# Mutating a minibinder against glutathione S-transferase

The target was glutathione S-transferase: MIYHLAPLDDWLRDPGRPYTAASLLTEGFLHCSPDETTVLAVANQYFPDSPDPLMALLIEEKLVEPMVKWEAATGGPPPGSTPGVLFPHIYGRLNRTAVVGLEKVERGPDGRWAALRPWS

The starting binder was: QPLFIPPVERVVELSEDMSEPAQLAALIEVTRRMLASGKLSGRDQRKLERVLREAERRQRALQQ

Structure prediction before any mutation:
């Protein structure tokens, strides 16, 4: 299981087409995280003020059609991530059939992203 | 950090999916940079000019 952060509206847009993000143009791949601890660290470092709802796409790596490479973070791992962590990068548009779950990233009492919760 | 230069056909393909303000800004920036490079074929230059015009039109439409 790998995780991708997206605003809900980004996920809902054009559901008959593969999922895309600006990083495909600017970096050549989609950013993913290897586990819940790491995706929460990424959310707090890069999305601290994102409007609700912020979602984690639960992606089954073996269902991903584009190439997936496990690489070190370009800017270093965010604080609170697992030491020595590698990050899955998806080198292409994400086929939606690879997304097997959708969870809401939930803020704790201090306003930081604290948990993933089933969304519905 | 080295700048990533996507393949022209990737830019054309992704341009149909880019509708958010941040996505359009990235598309416009990357497309302008590629057009300014002087390294494009005439066919690829025409393709990217069309992409740029449409992306700029969509960006202006979001400001209204």
């Amino acid at each position: 299981m790998i995780y991708h952060l997206a605003p809900l509206d980004d996920w809902l847009r054009d559901p008959g087409r593969p999922y895309t993000a600006a990083s495909l143009l600017t970096e050549g791949f989609l950013h993913c995280s290897p586990d819940e601890t790491t995706v929460l660290a990424v959310a707090n470092q890069y999305f601290p003020d994102s409007p609700d709802p912020l979602m984690a796409l639960l992606i089954e790596e073996k269902l991903v059609e584009p190439m997936v490479k496990w690489e070190a973070a370009t800017g270093g791992p965010p604080p609170g991530s697992t030491p020595g962590v590698l990050f899955p990068h998806i080198y292409g548009r994400l086929n939606r059939t690879a997304v097997v779950g959708l969870e809401k990233v939930e803020r704790g009492p201090d306003g930081r992203w604290a948990a993933l919760r089933p969304w519905s | 950090q080295p700048l990533f230069i996507p393949p022209v056909e990737r830019v054309v393909e992704l341009s149909e999916d880019m509708s958010e303000p941040a996505q359009l800004a990235a598309l416009i920036e990357v497309t302008r940079r590629m057009l300014a490079s002087g390294k494009l074929s005439g066919r690829d230059q025409r393709k990217l000019e069309r992409v740029l015009r449409e992306a700029e039109r969509r960006q202006r439409a979001l400001q209204q």

All structures and binding effects described here came from computation, and none was measured.

## Variant 1: D17S

D17S replaced an aspartate in the binder's first helix. The starting design had no reliable pose on the target, so its contacts were unknown. Taken alone, this variant was predicted to bind less tightly than the starting design, which remained the incumbent, or best design so far. Its pose was also uncertain, leaving the decline unexplained.

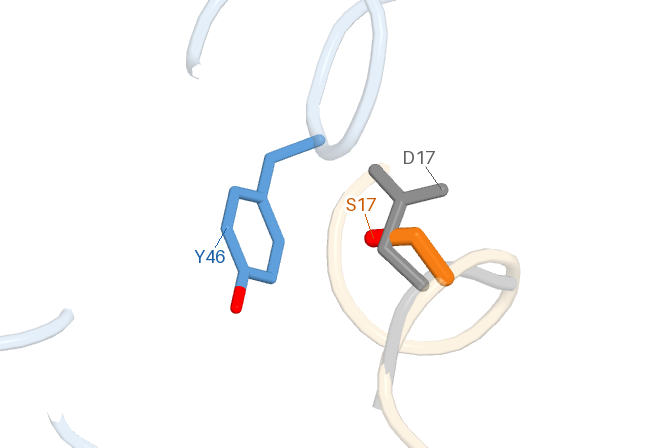
D17S near target Y46, with the old binder laid onto the new pose, the old side chain in gray, the new one in orange and the target in blue. These views use one predicted model apiece and draw its polar contacts as dashes; the discussion ignores those that don't recur across predictions.

## Variant 2: D17T

D17T exchanged the same aspartate for threonine. Predicted affinity declined from that of the incumbent. Both serine and threonine removed a negative charge, which may have mattered, but there was again no dependable pose to show why.

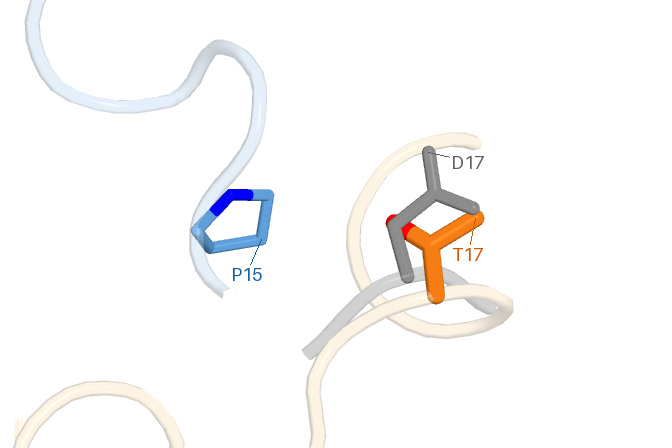
D17T near target P15, with the old binder superimposed on the new pose.

## Variant 3: V11L and E13A

V11L enlarged a hydrophobic side chain in the binder's first helix, and E13A removed a nearby charge. Neither original residue had known target contacts. When introduced into this binder, the pair impaired predicted binding and was dropped. The placement stayed unresolved, and the two effects could not be separated.

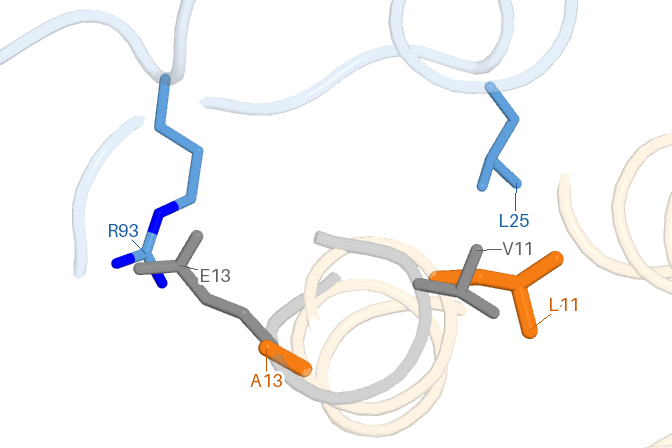
V11L and E13A with target L25 and R93.

## Variant 4: S19Y and G42P

S19Y put an aromatic ring in a binder loop, while G42P put a rigid proline in the third helix, both at positions without known partners. In modelled binding, the variant was about unchanged, and the incumbent stayed. No trustworthy pose emerged, so the tie said little about what either position could tolerate in a formed interface.

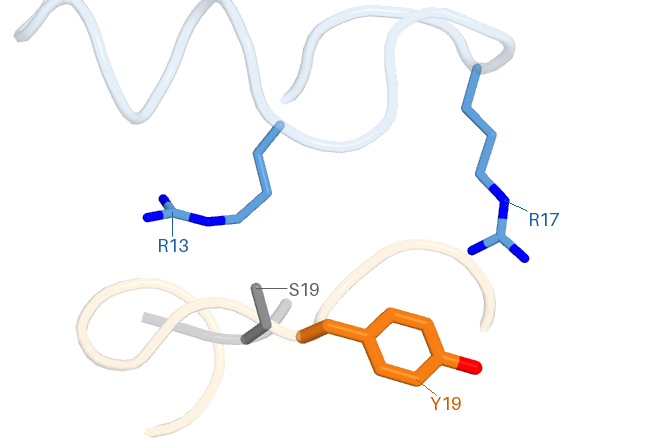
S19Y with target R13 and R17.

## Variant 5: E13D and S19N

E13D shortened an acidic side chain in the first helix, and S19N gave the loop an amide, again where the old contacts were unknown. The computed interface was likely about as good as the incumbent's, and neither mutation was kept. Binder D13 only grazed target R93, and binder N19 brushed target D14, probably too lightly to matter.

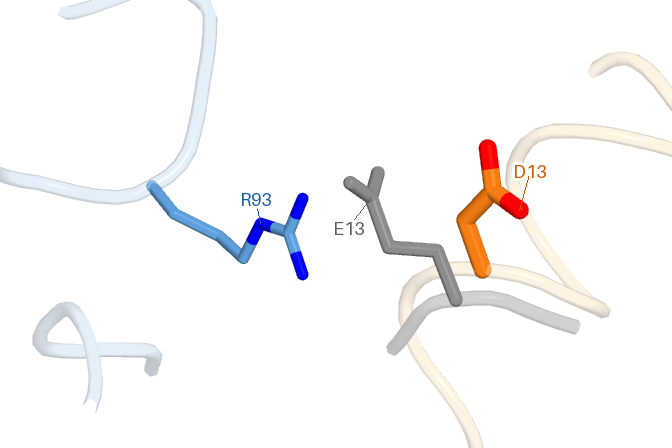
E13D with target R93.

## Variant 6: M18F and E20G

M18F and E20G altered the loop between the binder's first two helices, replacing a flexible methionine and a charged glutamate that had no established contacts. Taken together, they were predicted to make binding far tighter, and this variant became the incumbent.

Binder F18 lay against target T20, A21, A22 and L25, where a loop ran into a helix, while binder G20 made only glancing contact with target R13. The small alanines plausibly left room for a flat, rigid ring to cover hydrophobic surface beside the leucine. Glycine may have helped the binder's loop bend into place, but neither mutation could be credited separately.

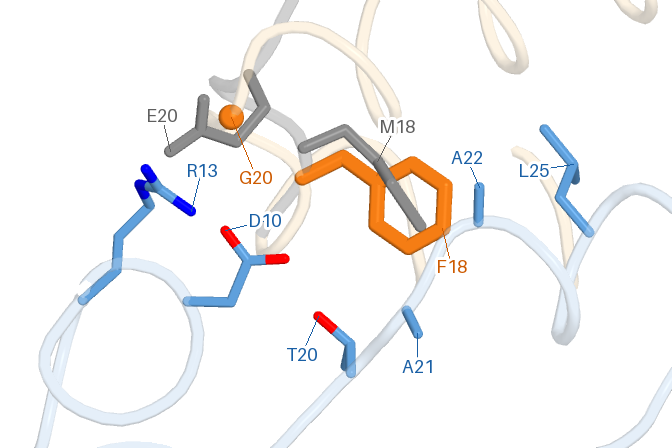
M18F and E20G with target D10, R13, T20, A21, A22 and L25.

## Variant 7: G20Q and Q23S

G20Q added a side chain where glycine had skimmed target R13. Q23S shortened a glutamine in the second helix that had hydrogen-bonded to the backbone and side chain of target T20. Expected affinity fell far below the incumbent's.

Binder Q20 rested against target D10 and R13 and hydrogen-bonded to the D10 backbone. Binder S23, however, lost the bonds to target T20 and scarcely reached A21 and A22. Serine may have been too short, or the loop may have needed glycine's flexibility. Either way, new contacts did not guarantee a better design.

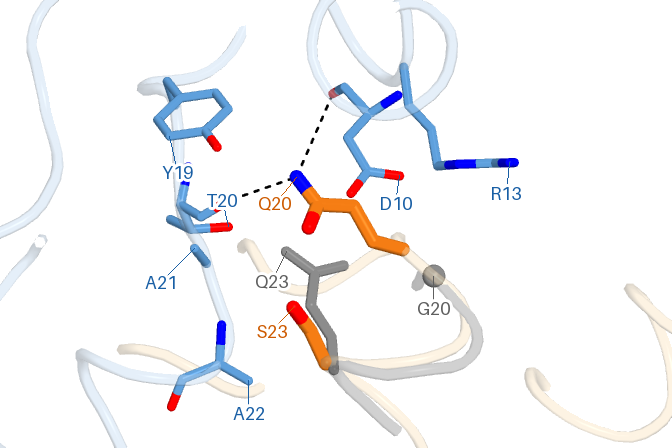
G20Q and Q23S with target D10, R13, Y19, T20, A21 and A22.

## Variant 8: S19Y

S19Y, this time alone, replaced a loop serine that hydrogen-bonded to target D14. Introduced into this binder, it weakened predicted binding and was not retained.

The tyrosine lost that bond and only brushed target R13, D14 and R17. Its hydroxyl probably sat too far from the backbone to stand in for serine's. The earlier tie involving S19Y had included G42P and arisen in a binder with no defined hydrogen bond to lose.

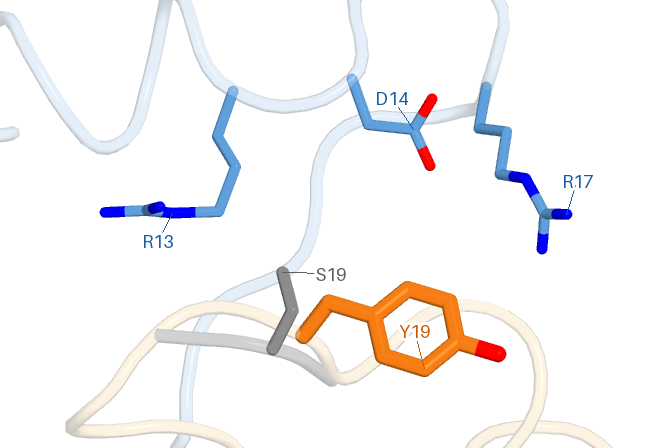
S19Y with target R13, D14 and R17.

## Variant 9: L14M

L14M changed a first-helix leucine that nestled against target L24, L25 and R93. In terms of computed binding, the variant was severely impaired relative to the incumbent.

Methionine still met both target leucines but lost R93. Hydrogen bonds also disappeared elsewhere, from the binder's E16 backbone to target R17 and from binder Q23 to target T20. Leucine's branched shape may have seated the helix so that these polar groups lined up, a role that similar hydrophobicity could not fill.

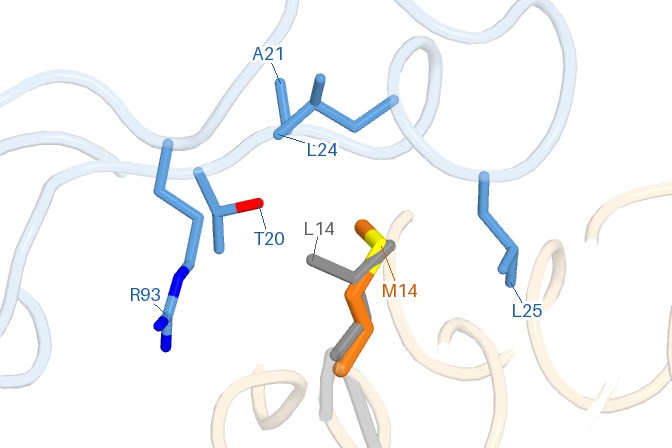
L14M with target T20, A21, L24, L25 and R93.

## Variant 10: Q23E

Q23E turned the amide that hydrogen-bonded to target T20 into a carboxylate of nearly the same size. The modelled interface was likely better than the incumbent's, and Q23E was carried forward with M18F and E20G.

Binder E23 kept a hydrogen bond to target T20, packed against T20 and A21, and bonded to the backbone of A21 instead of that of T20. Both carboxylate oxygens could accept hydrogen bonds, which probably suited a threonine hydroxyl and a backbone NH near the start of a helix, a favorable setting for negative charge.

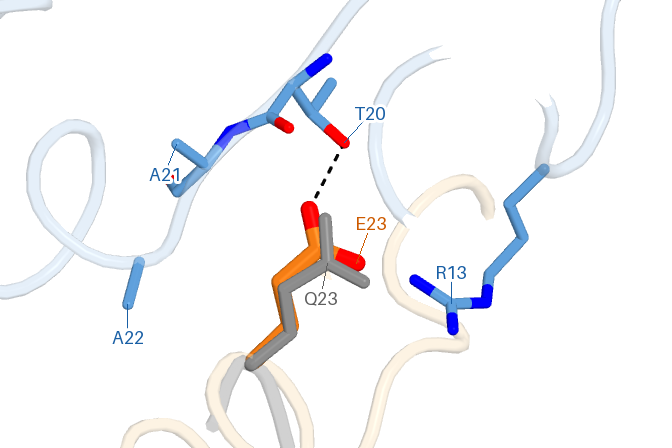
Q23E with target R13, T20, A21 and A22.

## Variant 11: E23Q and K39N

E23Q put glutamine back where glutamate had engaged target T20 and A21, and K39N changed a loop lysine with no lasting target contact. Taken as a whole, the variant was expected to bind less tightly than the incumbent.

Binder Q23 resumed its bonds to target T20 and gave up A21, while binder N39 found no stable partner. Since the glutamine and glutamate had already been compared in isolation, the reversal was the likelier cause.

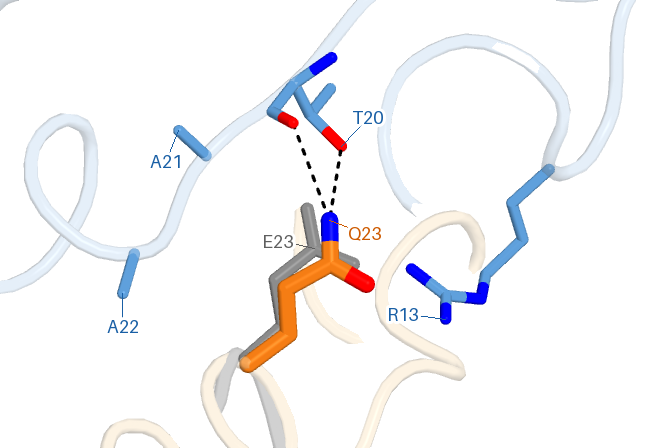
E23Q with target R13, T20, A21 and A22.

## Variant 12: L14S and F18L

L14S shrank the leucine touching target L24, L25 and R93, and F18L removed the ring covering target T20, A21, A22 and L25. The affinity prediction showed a decline from the incumbent.

Binder S14 retained only target L25, and binder L18 touched target D14 instead of the ring's former patch. Binder P6 and V11 lost target L25, and binder S19 lost its bond to D14. New packing of binder R10 on target L24 and binder A26 on target A22 apparently did not compensate. The smaller side chains probably covered the hydrophobic patch less well, though their separate effects were unknown.

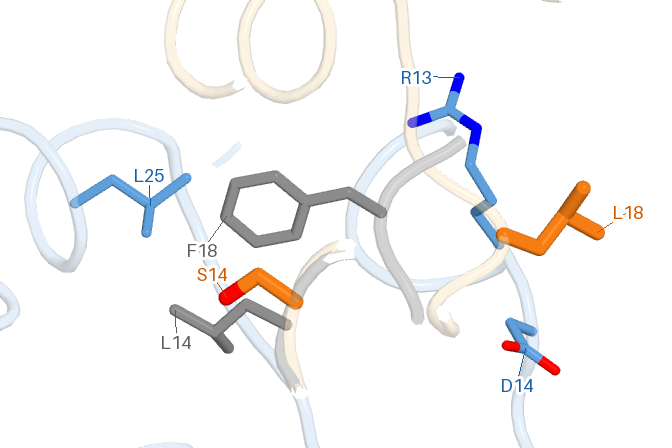
L14S and F18L with target R13, D14 and L25, with the old binder overlaid on the new pose.

## Variant 13: F18M and G20E

F18M and G20E restored the starting loop, replacing the ring on target T20, A21, A22 and L25 and the glycine beside target R13. When introduced into the incumbent, they greatly impaired modelled binding.

Binder M18 reached only target T20 and L25, and binder P6 and V11 came away from L25. Binder E20 formed a salt bridge with target R13 but also lay against the negatively charged D10. Repulsion may have offset the salt bridge while hydrophobic coverage shrank. The original loop thus fared much worse with either glutamine or glutamate at binder position 23.

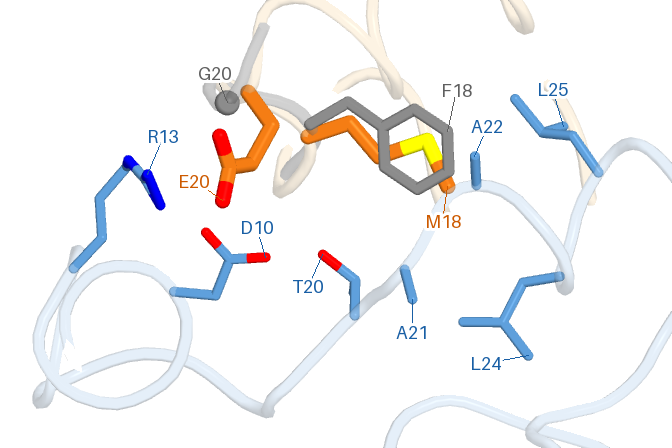
F18M and G20E with target D10, R13, T20, A21, A22, L24 and L25.

## Variant 14: E23W

E23W placed tryptophan where glutamate had hydrogen-bonded to target T20 and the A21 backbone. As for predicted binding, the variant was much weaker than the incumbent.

The indole packed against target T20, A21 and L25 but made no hydrogen bonds to them. Binder P6 and V11 lost target L25, and binder F18 lost target T20. The bulky ring seemed both to sacrifice polar pairing and to disturb existing packing.

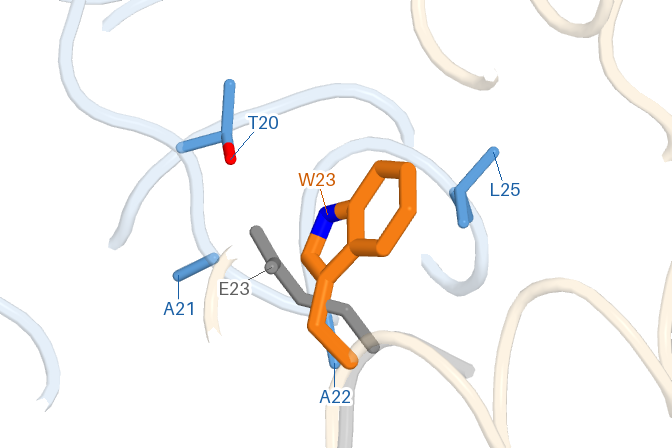
E23W with target T20, A21, A22 and L25.

## Variant 15: V30T

V30T swapped a methyl group for a hydroxyl on a second-helix valine that touched target L25. The predicted interface was likely on a par with the incumbent's, and valine was retained. Threonine made the same contact, suggesting that its similar branched shape was enough despite the added polarity.

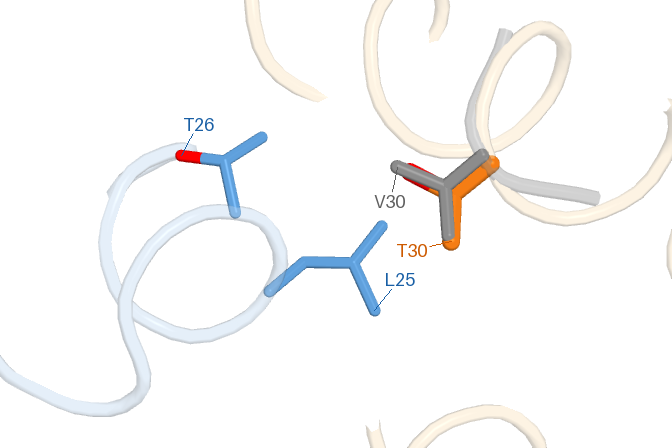
V30T with target L25 and T26.

## Variant 16: L14H and E23G

L14H replaced the leucine against target L24, L25 and R93, and E23G removed the side chain bonded to target T20 and A21. Taken together, the mutations were predicted to leave binding far looser than the incumbent's.

Binder H14 packed against target R93 and hydrogen-bonded to it but left both leucines, and binder G23 held no persistent contact. The pose shifted, with binder P6 and V11 losing target L25 and binder F18 losing target A22. Disturbing a hydrophobic and a polar anchor at once probably unseated the binder, although neither mutation was tested alone.

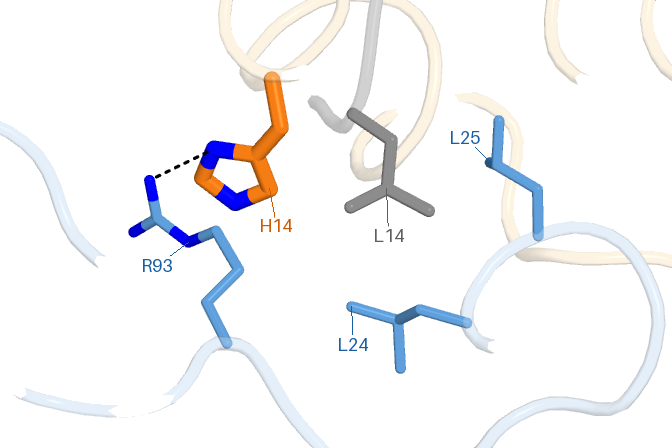
L14H with target L24, L25 and R93.

## The final design

The best design was variant 10, which carried M18F, E20G and Q23E. It had a confidently modelled interface and was predicted to bind far better than the starting design.

Its sequence was: QPLFIPPVERVVELSEDFSGPAELAALIEVTRRMLASGKLSGRDQRKLERVLREAERRQRALQQ

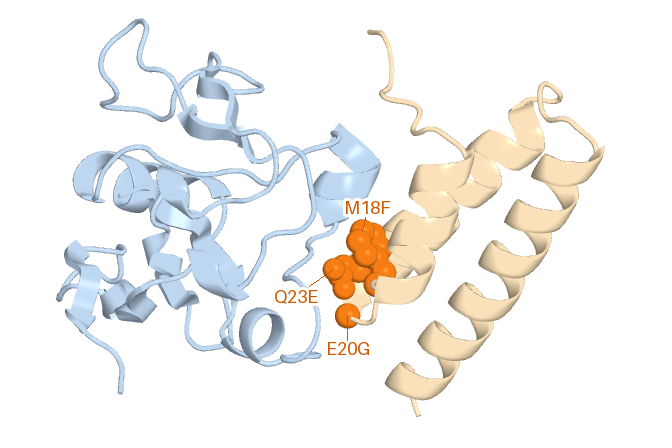
The whole final complex, with the target in pale blue, the binder in pale orange and the side chains changed by M18F, E20G and Q23E as orange spheres.

## What this target wanted from a binder

The predictions favored hydrophobic packing around target L25, supplied by binder F4, P6, V11, L14, F18, L27 and V30, with F4 extending along target T26, E27 and G28. They preferred leucine at binder position 14, spanning target L24, L25 and R93, and phenylalanine at position 18 paired with glycine at 20. Position 30 accepted either valine or threonine, while positions 4, 6 and 27 were never varied.

Beside this patch, they favored polar side chains of matching reach: glutamate at binder position 23 for target T20 and the A21 backbone, and a small serine at 19 for target D14. Binder D17 added a salt bridge to target R93, and the binder's E16 backbone hydrogen-bonded to target R17.

The predictions argued against bulky aromatics at binder positions 19 and 23, against replacing L14 even with methionine, and against giving up the F18 and G20 pair. New hydrogen bonds or salt bridges did not rescue variants that lost packing around target L25 or the bonds near T20.